Side-chain swaps in a nanobody designed against a CopG domain protein

An arginine on a target helix marked this site, meeting both backbone and side chain in the nanobody's CDR3 loop. The target was a ribbon-helix-helix CopG domain-containing protein from the TACK group, possibly a single domain of it. All structures and binding outcomes here were predicted by computation, and none came from an assay.

Target sequence: MILVIRGVDNKKLREFKAEAKRRGLSLSQALEEAIELWLKKVEADENNAAYEREKNRLKEYYGKYAVFAYGKLLGVYETLEDVTETLKKLSQRPRHSIVVRIGIDDAARAEMEWWGGSLSKSKL

Starting nanobody: QVQLVESGGGLVRTGGSLRLSCAASGSNSNMLVVKWYRQAPGLQREWIATIFNNGKVSYASSVEGRFTGSRENEETVYLYLNNLEPEDTAVYYCEVMLQGETEDYWGQGTQVTVSS

Modelled complex:
Amino acid sequence: MILVIRGVDNKKLREFKAEAKRRGLSLSQALEEAIELWLKKVEADENNAAYEREKNRLKEYYGKYAVFAYGKLLGVYETLEDVTETLKKLSQRPRHSIVVRIGIDDAARAEMEWWGGSLSKSKL
Amino acid sequence: QVQLVESGGGLVRTGGSLRLSCAASGSNSNMLVVKWYRQAPGLQREWIATIFNNGKVSYASSVEGRFTGSRENEETVYLYLNNLEPEDTAVYYCEVMLQGETEDYWGQGTQVTVSS
């Protein structure tokens, strides 16, 4: 697909092209990575907002796990294995999810990401 | 609007069984966590069971081994009451955490009466 964009800051675009070249990426490959990261950030912001809305009613589930994805609470689970099984069964993989052990983790520290079809944990 | 409907209560003899249900109606809201409680006249409300999103269940010691919770789907759960005794006589309630709501919902209750 051909995409034409106007009004992009010349310095930012030049730096972006130079970095893509240093990494051995085509401009389209670098752009696809940038788009994916931006989309993940949007999902992460929505999931963090959902966590803030829900966190108080979750307090009674101390030591259990809550999972947020698609901008909403997906559920509460007893074990991390249950969480992993649930995330693997999702029909559409989210770009970002939050897994928090209630009353033990800070949600910003226990985020999980889909990366190349695999789950990964990131720390913030 | 979302309504919770408990059903399946009734009169049974000692040693009998009942199946209670808790269903969300009038909405597509999904049940996340469902808790079952009971309250006999003059007593405090007692927690009985918690049914988690994946269908796993935690039980109070007073009912473990006799009662079984299950999740039929995202809108309906059951509580199977087996080997009932007169002490199980109570109004049974479900409290539901609905997806997309910030407060939990309670049903109106269903009466279980166990005769000697």

Numbering ran sequentially along each chain, with no antibody scheme. Initially, CDR3 lay against that arginine, target Arg57, while CDR1 reached target Glu60, Tyr61, Leu73 and Val76. CDR2 followed the target from Leu74 to Glu78 and met its Asp82. Every swap was made in the binder, on the best design so far, called the baseline.

Trial 1 swapped glutamate 101 to tyrosine and aspartate 104 to glutamate, and ranked about level with the start, which remained the baseline. Position 101 still bonded to target Arg57 through its backbone, and Glu104 kept both the salt bridge to Arg57 and the like charge near target Glu60.

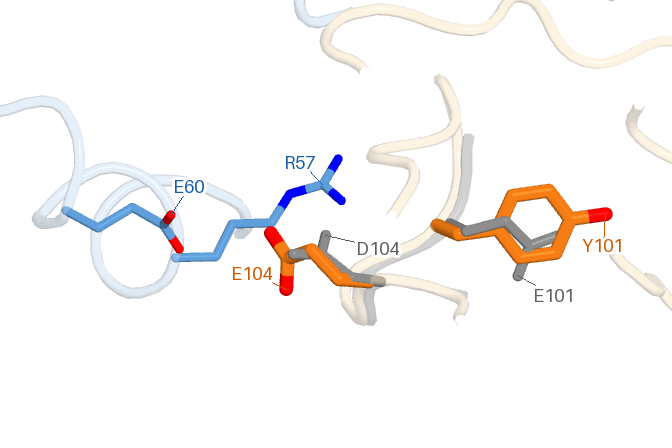
Aspartate 104 to glutamate and glutamate 101 to tyrosine, with old side chains gray, new ones orange, and target Arg57 and Glu60 blue. In every panel, a dashed line is a polar contact in that particular model; only those that persist from model to model count as bonds in the text.

Trial 2, leucine 32 to methionine and threonine 102 to serine, had an essentially neutral predicted effect and was not kept. Methionine rested on target Leu73 as leucine had, and position 102 still only grazed target Arg57.

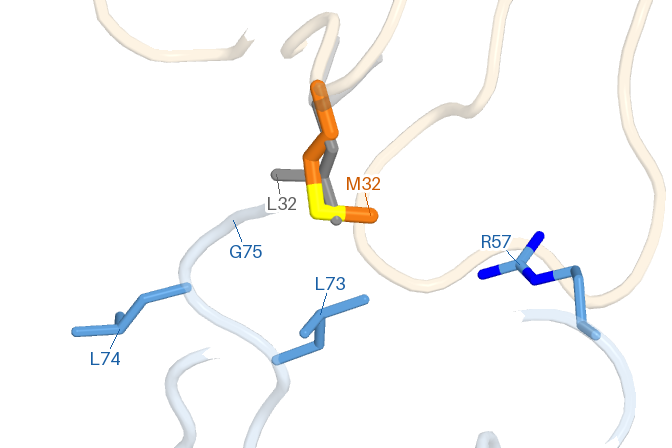
Leucine 32 to methionine, with target Arg57, Leu73, Leu74 and Gly75.

Trial 3 combined leucine 32 to valine, methionine 97 to aspartate and glutamate 103 to valine, and ranked far worse. No reliable complex emerged. Met97 had lain against target Arg57 and Tyr61, so burying a charge there may have been costly, though that swap was not isolated.

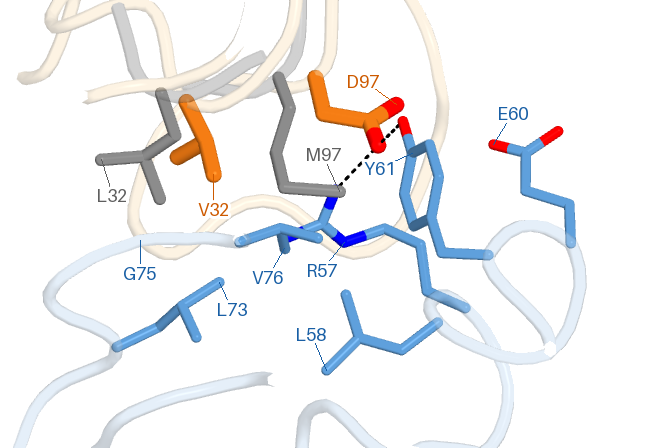
Methionine 97 to aspartate and leucine 32 to valine, near target Arg57, Tyr61 and Leu73.

Trial 4, asparagine 54 to serine, was favored by the calculation and became the baseline. Asparagine had touched target Tyr77 and hydrogen-bonded to target Asp82, whereas serine simply leaned on Asp82. Binder Asn53 traded its bond to the target's Leu74 backbone for a backbone-to-backbone bond with Val76, suggesting that the loop sat better along the strand.

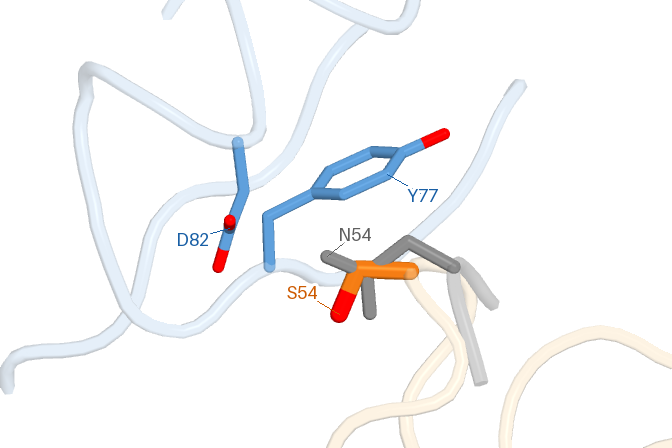
Asparagine 54 to serine, beside target Tyr77 and Asp82.

Trial 5 swapped glutamate 95 to arginine, glutamate 101 to serine and aspartate 104 to asparagine, was expected to give a stronger binder, and was carried forward. Position 95, previously without a steady partner, formed a salt bridge with target Glu60. Asn104 gave up the salt bridge to target Arg57 but hydrogen-bonded to its backbone and to Glu60, while Ser101 kept the backbone bond to Arg57. Replacing repulsion with attraction around Glu60 probably helped, although no single swap could be credited.

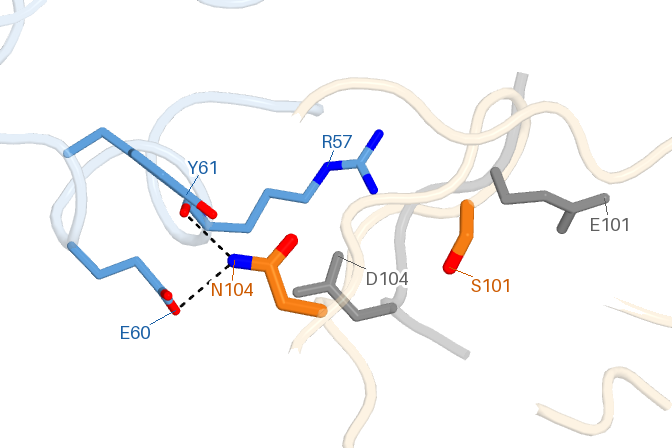
Aspartate 104 to asparagine and glutamate 101 to serine, with target Arg57, Glu60 and Tyr61.

Trial 6, asparagine 53 to threonine with serine 54 to asparagine, was superior by the score and became the baseline. Thr53 preserved the contacts with target Gly75, Val76 and Tyr77, and the restored Asn54 touched Tyr77 but not target Asp82. Threonine's branched side chain generally suits extended backbones, but the contacts did not explain the gain.

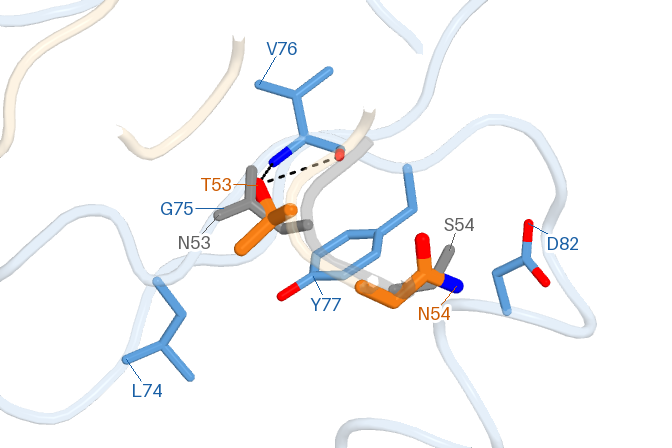
Asparagine 53 to threonine and serine 54 to asparagine, along target Leu74 to Tyr77 and Asp82.

Trial 7 swapped threonine 50 to isoleucine, asparagine 54 to leucine and arginine 95 to leucine, and the predicted effect was negative. Ile50 settled against target Tyr61, and Leu54 spread from target Tyr77 to Asp82, Glu85 and Thr86. However, position 95 lost its salt bridge to target Glu60, and binder Lys35 lost part of its hold there, which may have outweighed the added packing.

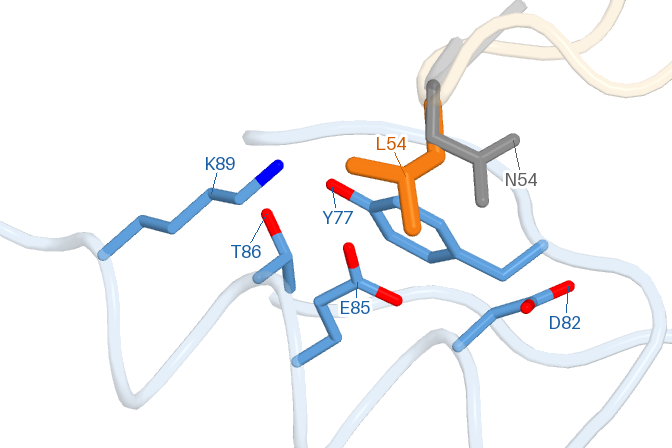
Asparagine 54 to leucine, among target Tyr77, Asp82, Glu85 and Thr86.

Trial 8, asparagine 54 to tyrosine and methionine 97 to alanine, was strongly disfavored by the calculation. The binder could not be placed with confidence. Alanine was probably too short to replace methionine against target Arg57, Tyr61 and Val76, and the new ring may have crowded target Tyr77.

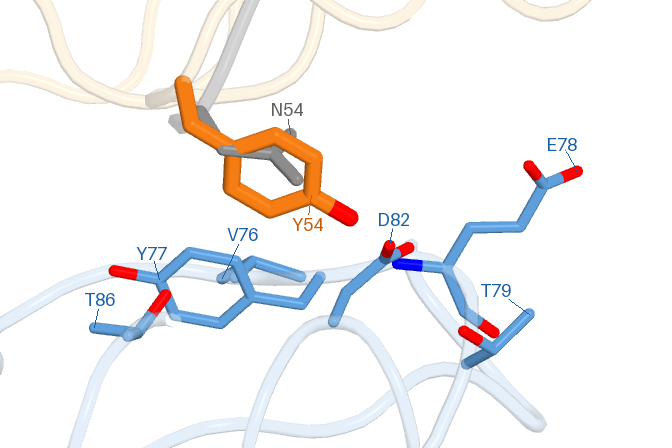
Asparagine 54 to tyrosine, laid onto the baseline pose near target Tyr77, Glu78 and Asp82.

Trial 9, asparagine 104 to arginine, ranked worse. Arginine made a salt bridge with target Glu60 but surrendered asparagine's packing and hydrogen bond with target Arg57. A short, neutral amide linking both residues apparently suited this spot better than another positive charge.

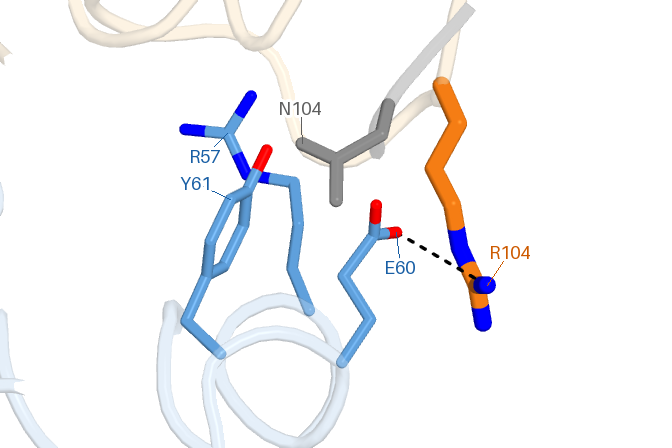
Asparagine 104 to arginine, with target Arg57, Glu60 and Tyr61.

Trial 10 swapped methionine 97 to leucine and threonine 102 to glutamine, and roughly tied with the baseline, which stayed. Leucine kept target Arg57 and Tyr61 and exchanged Val76 for Leu58, suggesting that another sizeable hydrophobic residue could serve. Position 102 lost its contact with target Arg53.

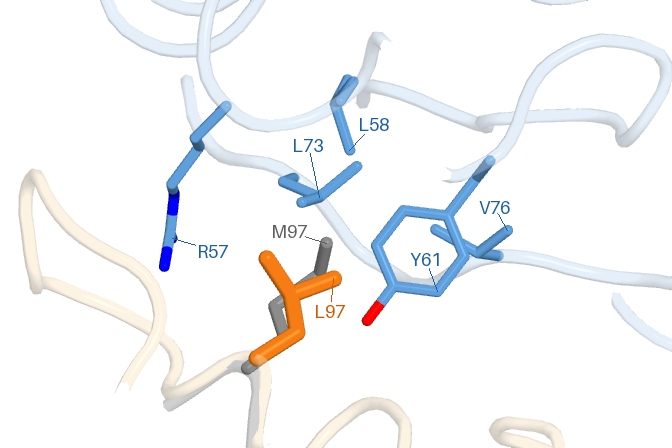
Methionine 97 to leucine, among target Arg57, Leu58, Tyr61 and Val76.

Trial 11, phenylalanine 52 to histidine, was expected to give a much weaker binder. Phenylalanine had covered target Lys64, Val76, Tyr77 and Glu78, whereas histidine found no lasting contact and the nanobody docked differently. As the only swap, it suggested that the larger, nonpolar ring anchored the original arrangement.

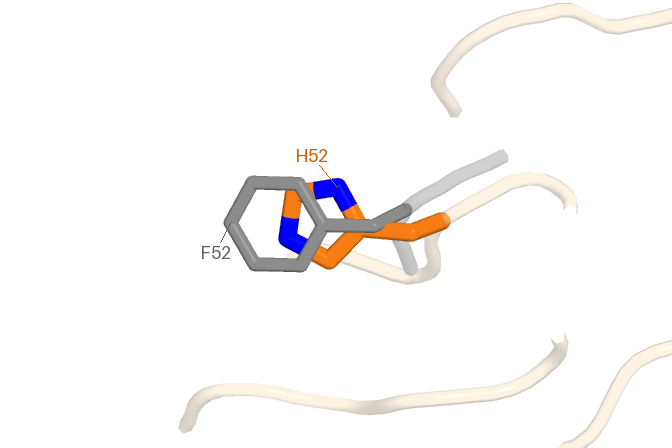
Phenylalanine 52 to histidine, with the old binder laid onto the new pose and no target residue drawn.

Trial 12, methionine 97 to isoleucine and serine 101 to threonine, ranked about the same and was not adopted. Ile97 retained only target Tyr61, while Thr101 added a side-chain hydrogen bond to target Arg57. Hydrophobic contact with Tyr61 may have been the main requirement at 97.

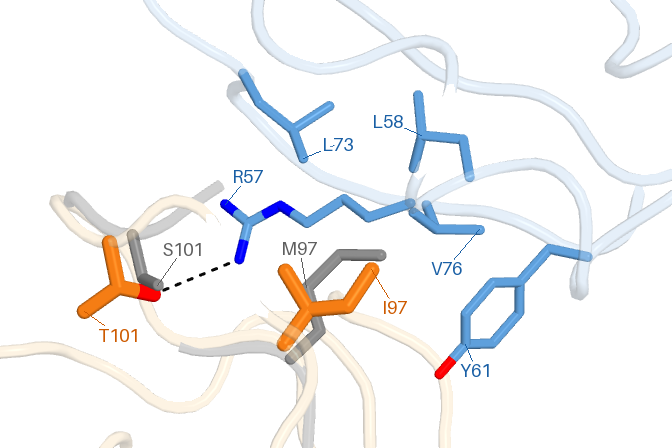
Methionine 97 to isoleucine and serine 101 to threonine, near target Arg57, Tyr61 and Val76.

Trial 13 combined lysine 35 to tyrosine, asparagine 54 to arginine and glutamate 103 to glycine, and was far inferior by the score. It yielded no trustworthy pose. Removing the Lys35 salt bridge to target Glu60 was one plausible cause, and glycine may also have loosened the backbone that bonded to target Arg57.

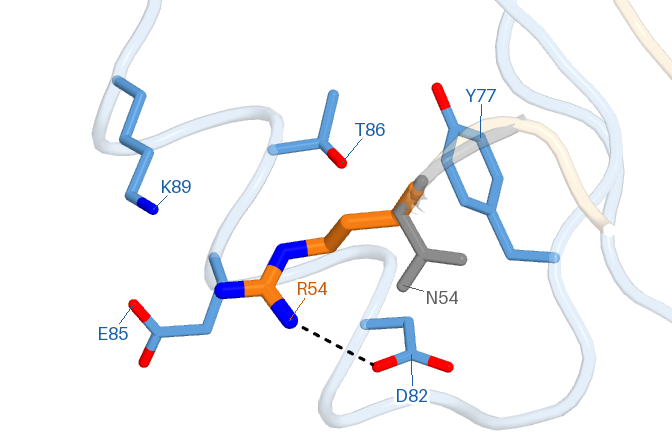
Asparagine 54 to arginine, near target Tyr77, Asp82, Glu85 and Thr86.

Trial 14, serine 101 to threonine alone, made little difference to the ranking and left the baseline in place. The backbone bond to target Arg57 persisted, and the added side-chain bond brought no evident benefit.

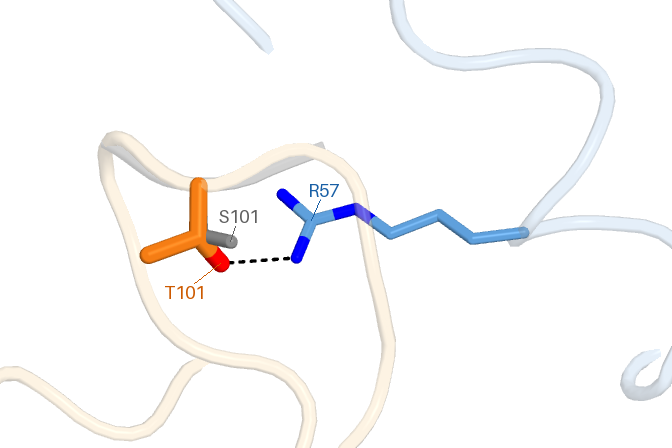
Serine 101 to threonine, beside target Arg57.

Trial 15 swapped leucine 32 to proline, threonine 50 to isoleucine and phenylalanine 52 to histidine, with a large negative predicted effect. The modelled complex was too uncertain to read. His52 had been damaging alone and could have sufficed, leaving the other swaps' roles unknown.

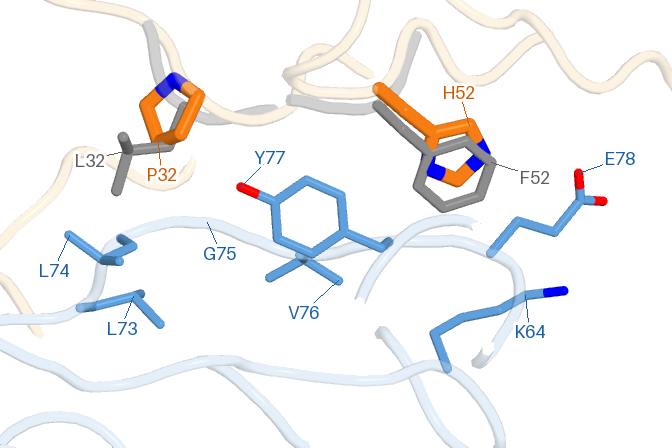
Phenylalanine 52 to histidine and leucine 32 to proline, laid onto the baseline pose by target Lys64 and Leu73 to Glu78.

Trial 16, leucine 32 to tyrosine, arginine 95 to serine and glutamate 103 to tyrosine, ranked far worse. Tyr32 bonded to the target's Leu73 backbone and extended its packing to Leu74 and Gly75. Yet Ser95 lost the salt bridge to target Glu60, binder Lys35 loosened there, and Tyr103 lost the backbone bond to target Arg57. The gains on the strand seemingly could not offset the losses around the helix.

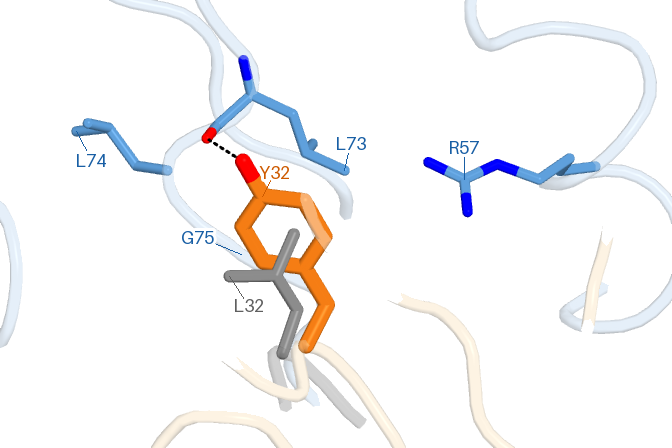
Leucine 32 to tyrosine, with target Arg57, Leu73, Leu74 and Gly75.

Trial 17 swapped threonine 53 to valine, arginine 95 to glutamate and serine 101 to proline, and was disfavored by the calculation. Valine, shaped like threonine but lacking its hydroxyl, kept the packing and lost the hydrogen bonds to target Val76. Glu95 put a like charge near target Glu60, while Pro101 retained the backbone bond to target Arg57. Either of the first two swaps could have explained the decline.

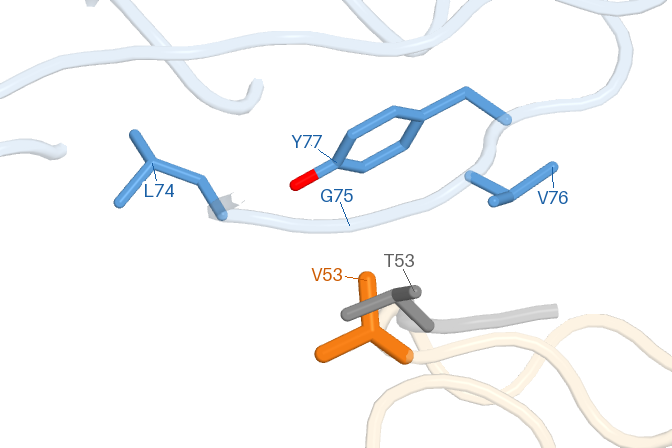
Threonine 53 to valine, along target Leu74 to Tyr77.

Trial 18, valine 33 to phenylalanine, lysine 35 to leucine and phenylalanine 52 to histidine, was expected to give a far weaker binder. No dependable placement was found. Besides carrying His52, it removed a charged partner of target Glu60 and may have crowded target Tyr61 and Val76, where Val33 had sat.

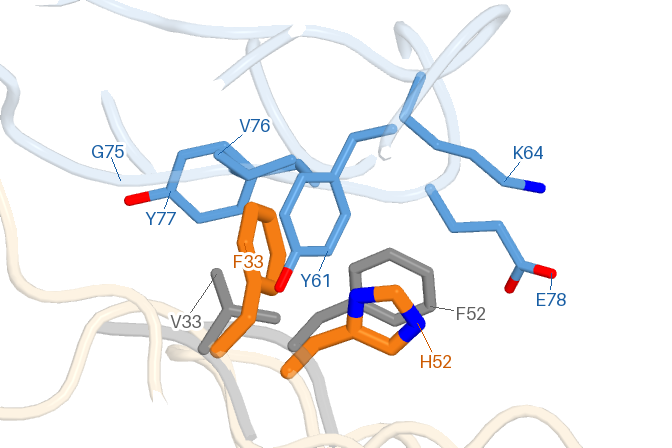
Phenylalanine 52 to histidine and valine 33 to phenylalanine, laid onto the baseline pose near target Tyr61, Lys64, Val76 and Tyr77.

The best design overall came from trial 6, ranked far better than the start, and had a confidently predicted interface. It carried asparagine 53 to threonine, glutamate 95 to arginine, glutamate 101 to serine and aspartate 104 to asparagine, with position 54 back at asparagine.

Final nanobody: QVQLVESGGGLVRTGGSLRLSCAASGSNSNMLVVKWYRQAPGLQREWIATIFTNGKVSYASSVEGRFTGSRENEETVYLYLNNLEPEDTAVYYCRVMLQGSTENYWGQGTQVTVSS

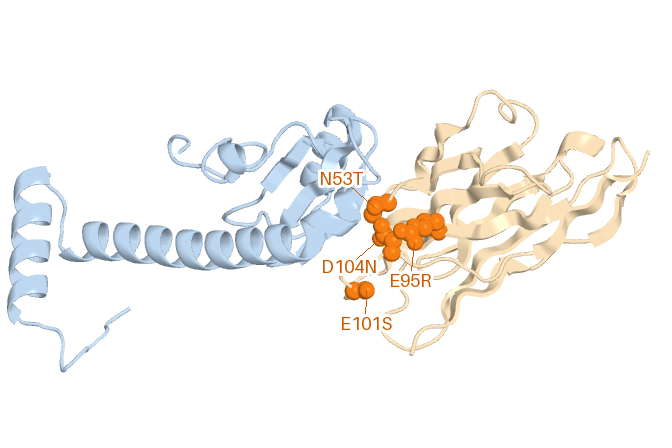
The whole final complex, with the target pale blue, the binder pale orange and side chains differing from the start as orange spheres.

The predictions favored a binder that met target Glu60 with positive side chains at 35 and 95, and linked it to target Arg57 through a neutral amide at 104. Arg57 was otherwise held largely by CDR3 backbone, which probably explained the tolerance at binder position 101. Along the target strand, they favored phenylalanine at 52 and a small hydrogen-bonding residue such as threonine at 53. Over target Tyr61, methionine, leucine or isoleucine served at 97. Binder Leu32 and Val33 supplied further packing, and Lys56, never varied, paired with target Glu78 and Asp82.

The clearest things to avoid were histidine at 52 and arginine at 104, each disfavored alone. Combined swaps also argued, less directly, against removing the positive charge at 35 or 95, a tiny or acidic residue at 97, and bulky residues at 54. Extra packing elsewhere did not rescue the ranking of any design that gave up the salt bridge between binder Arg95 and target Glu60.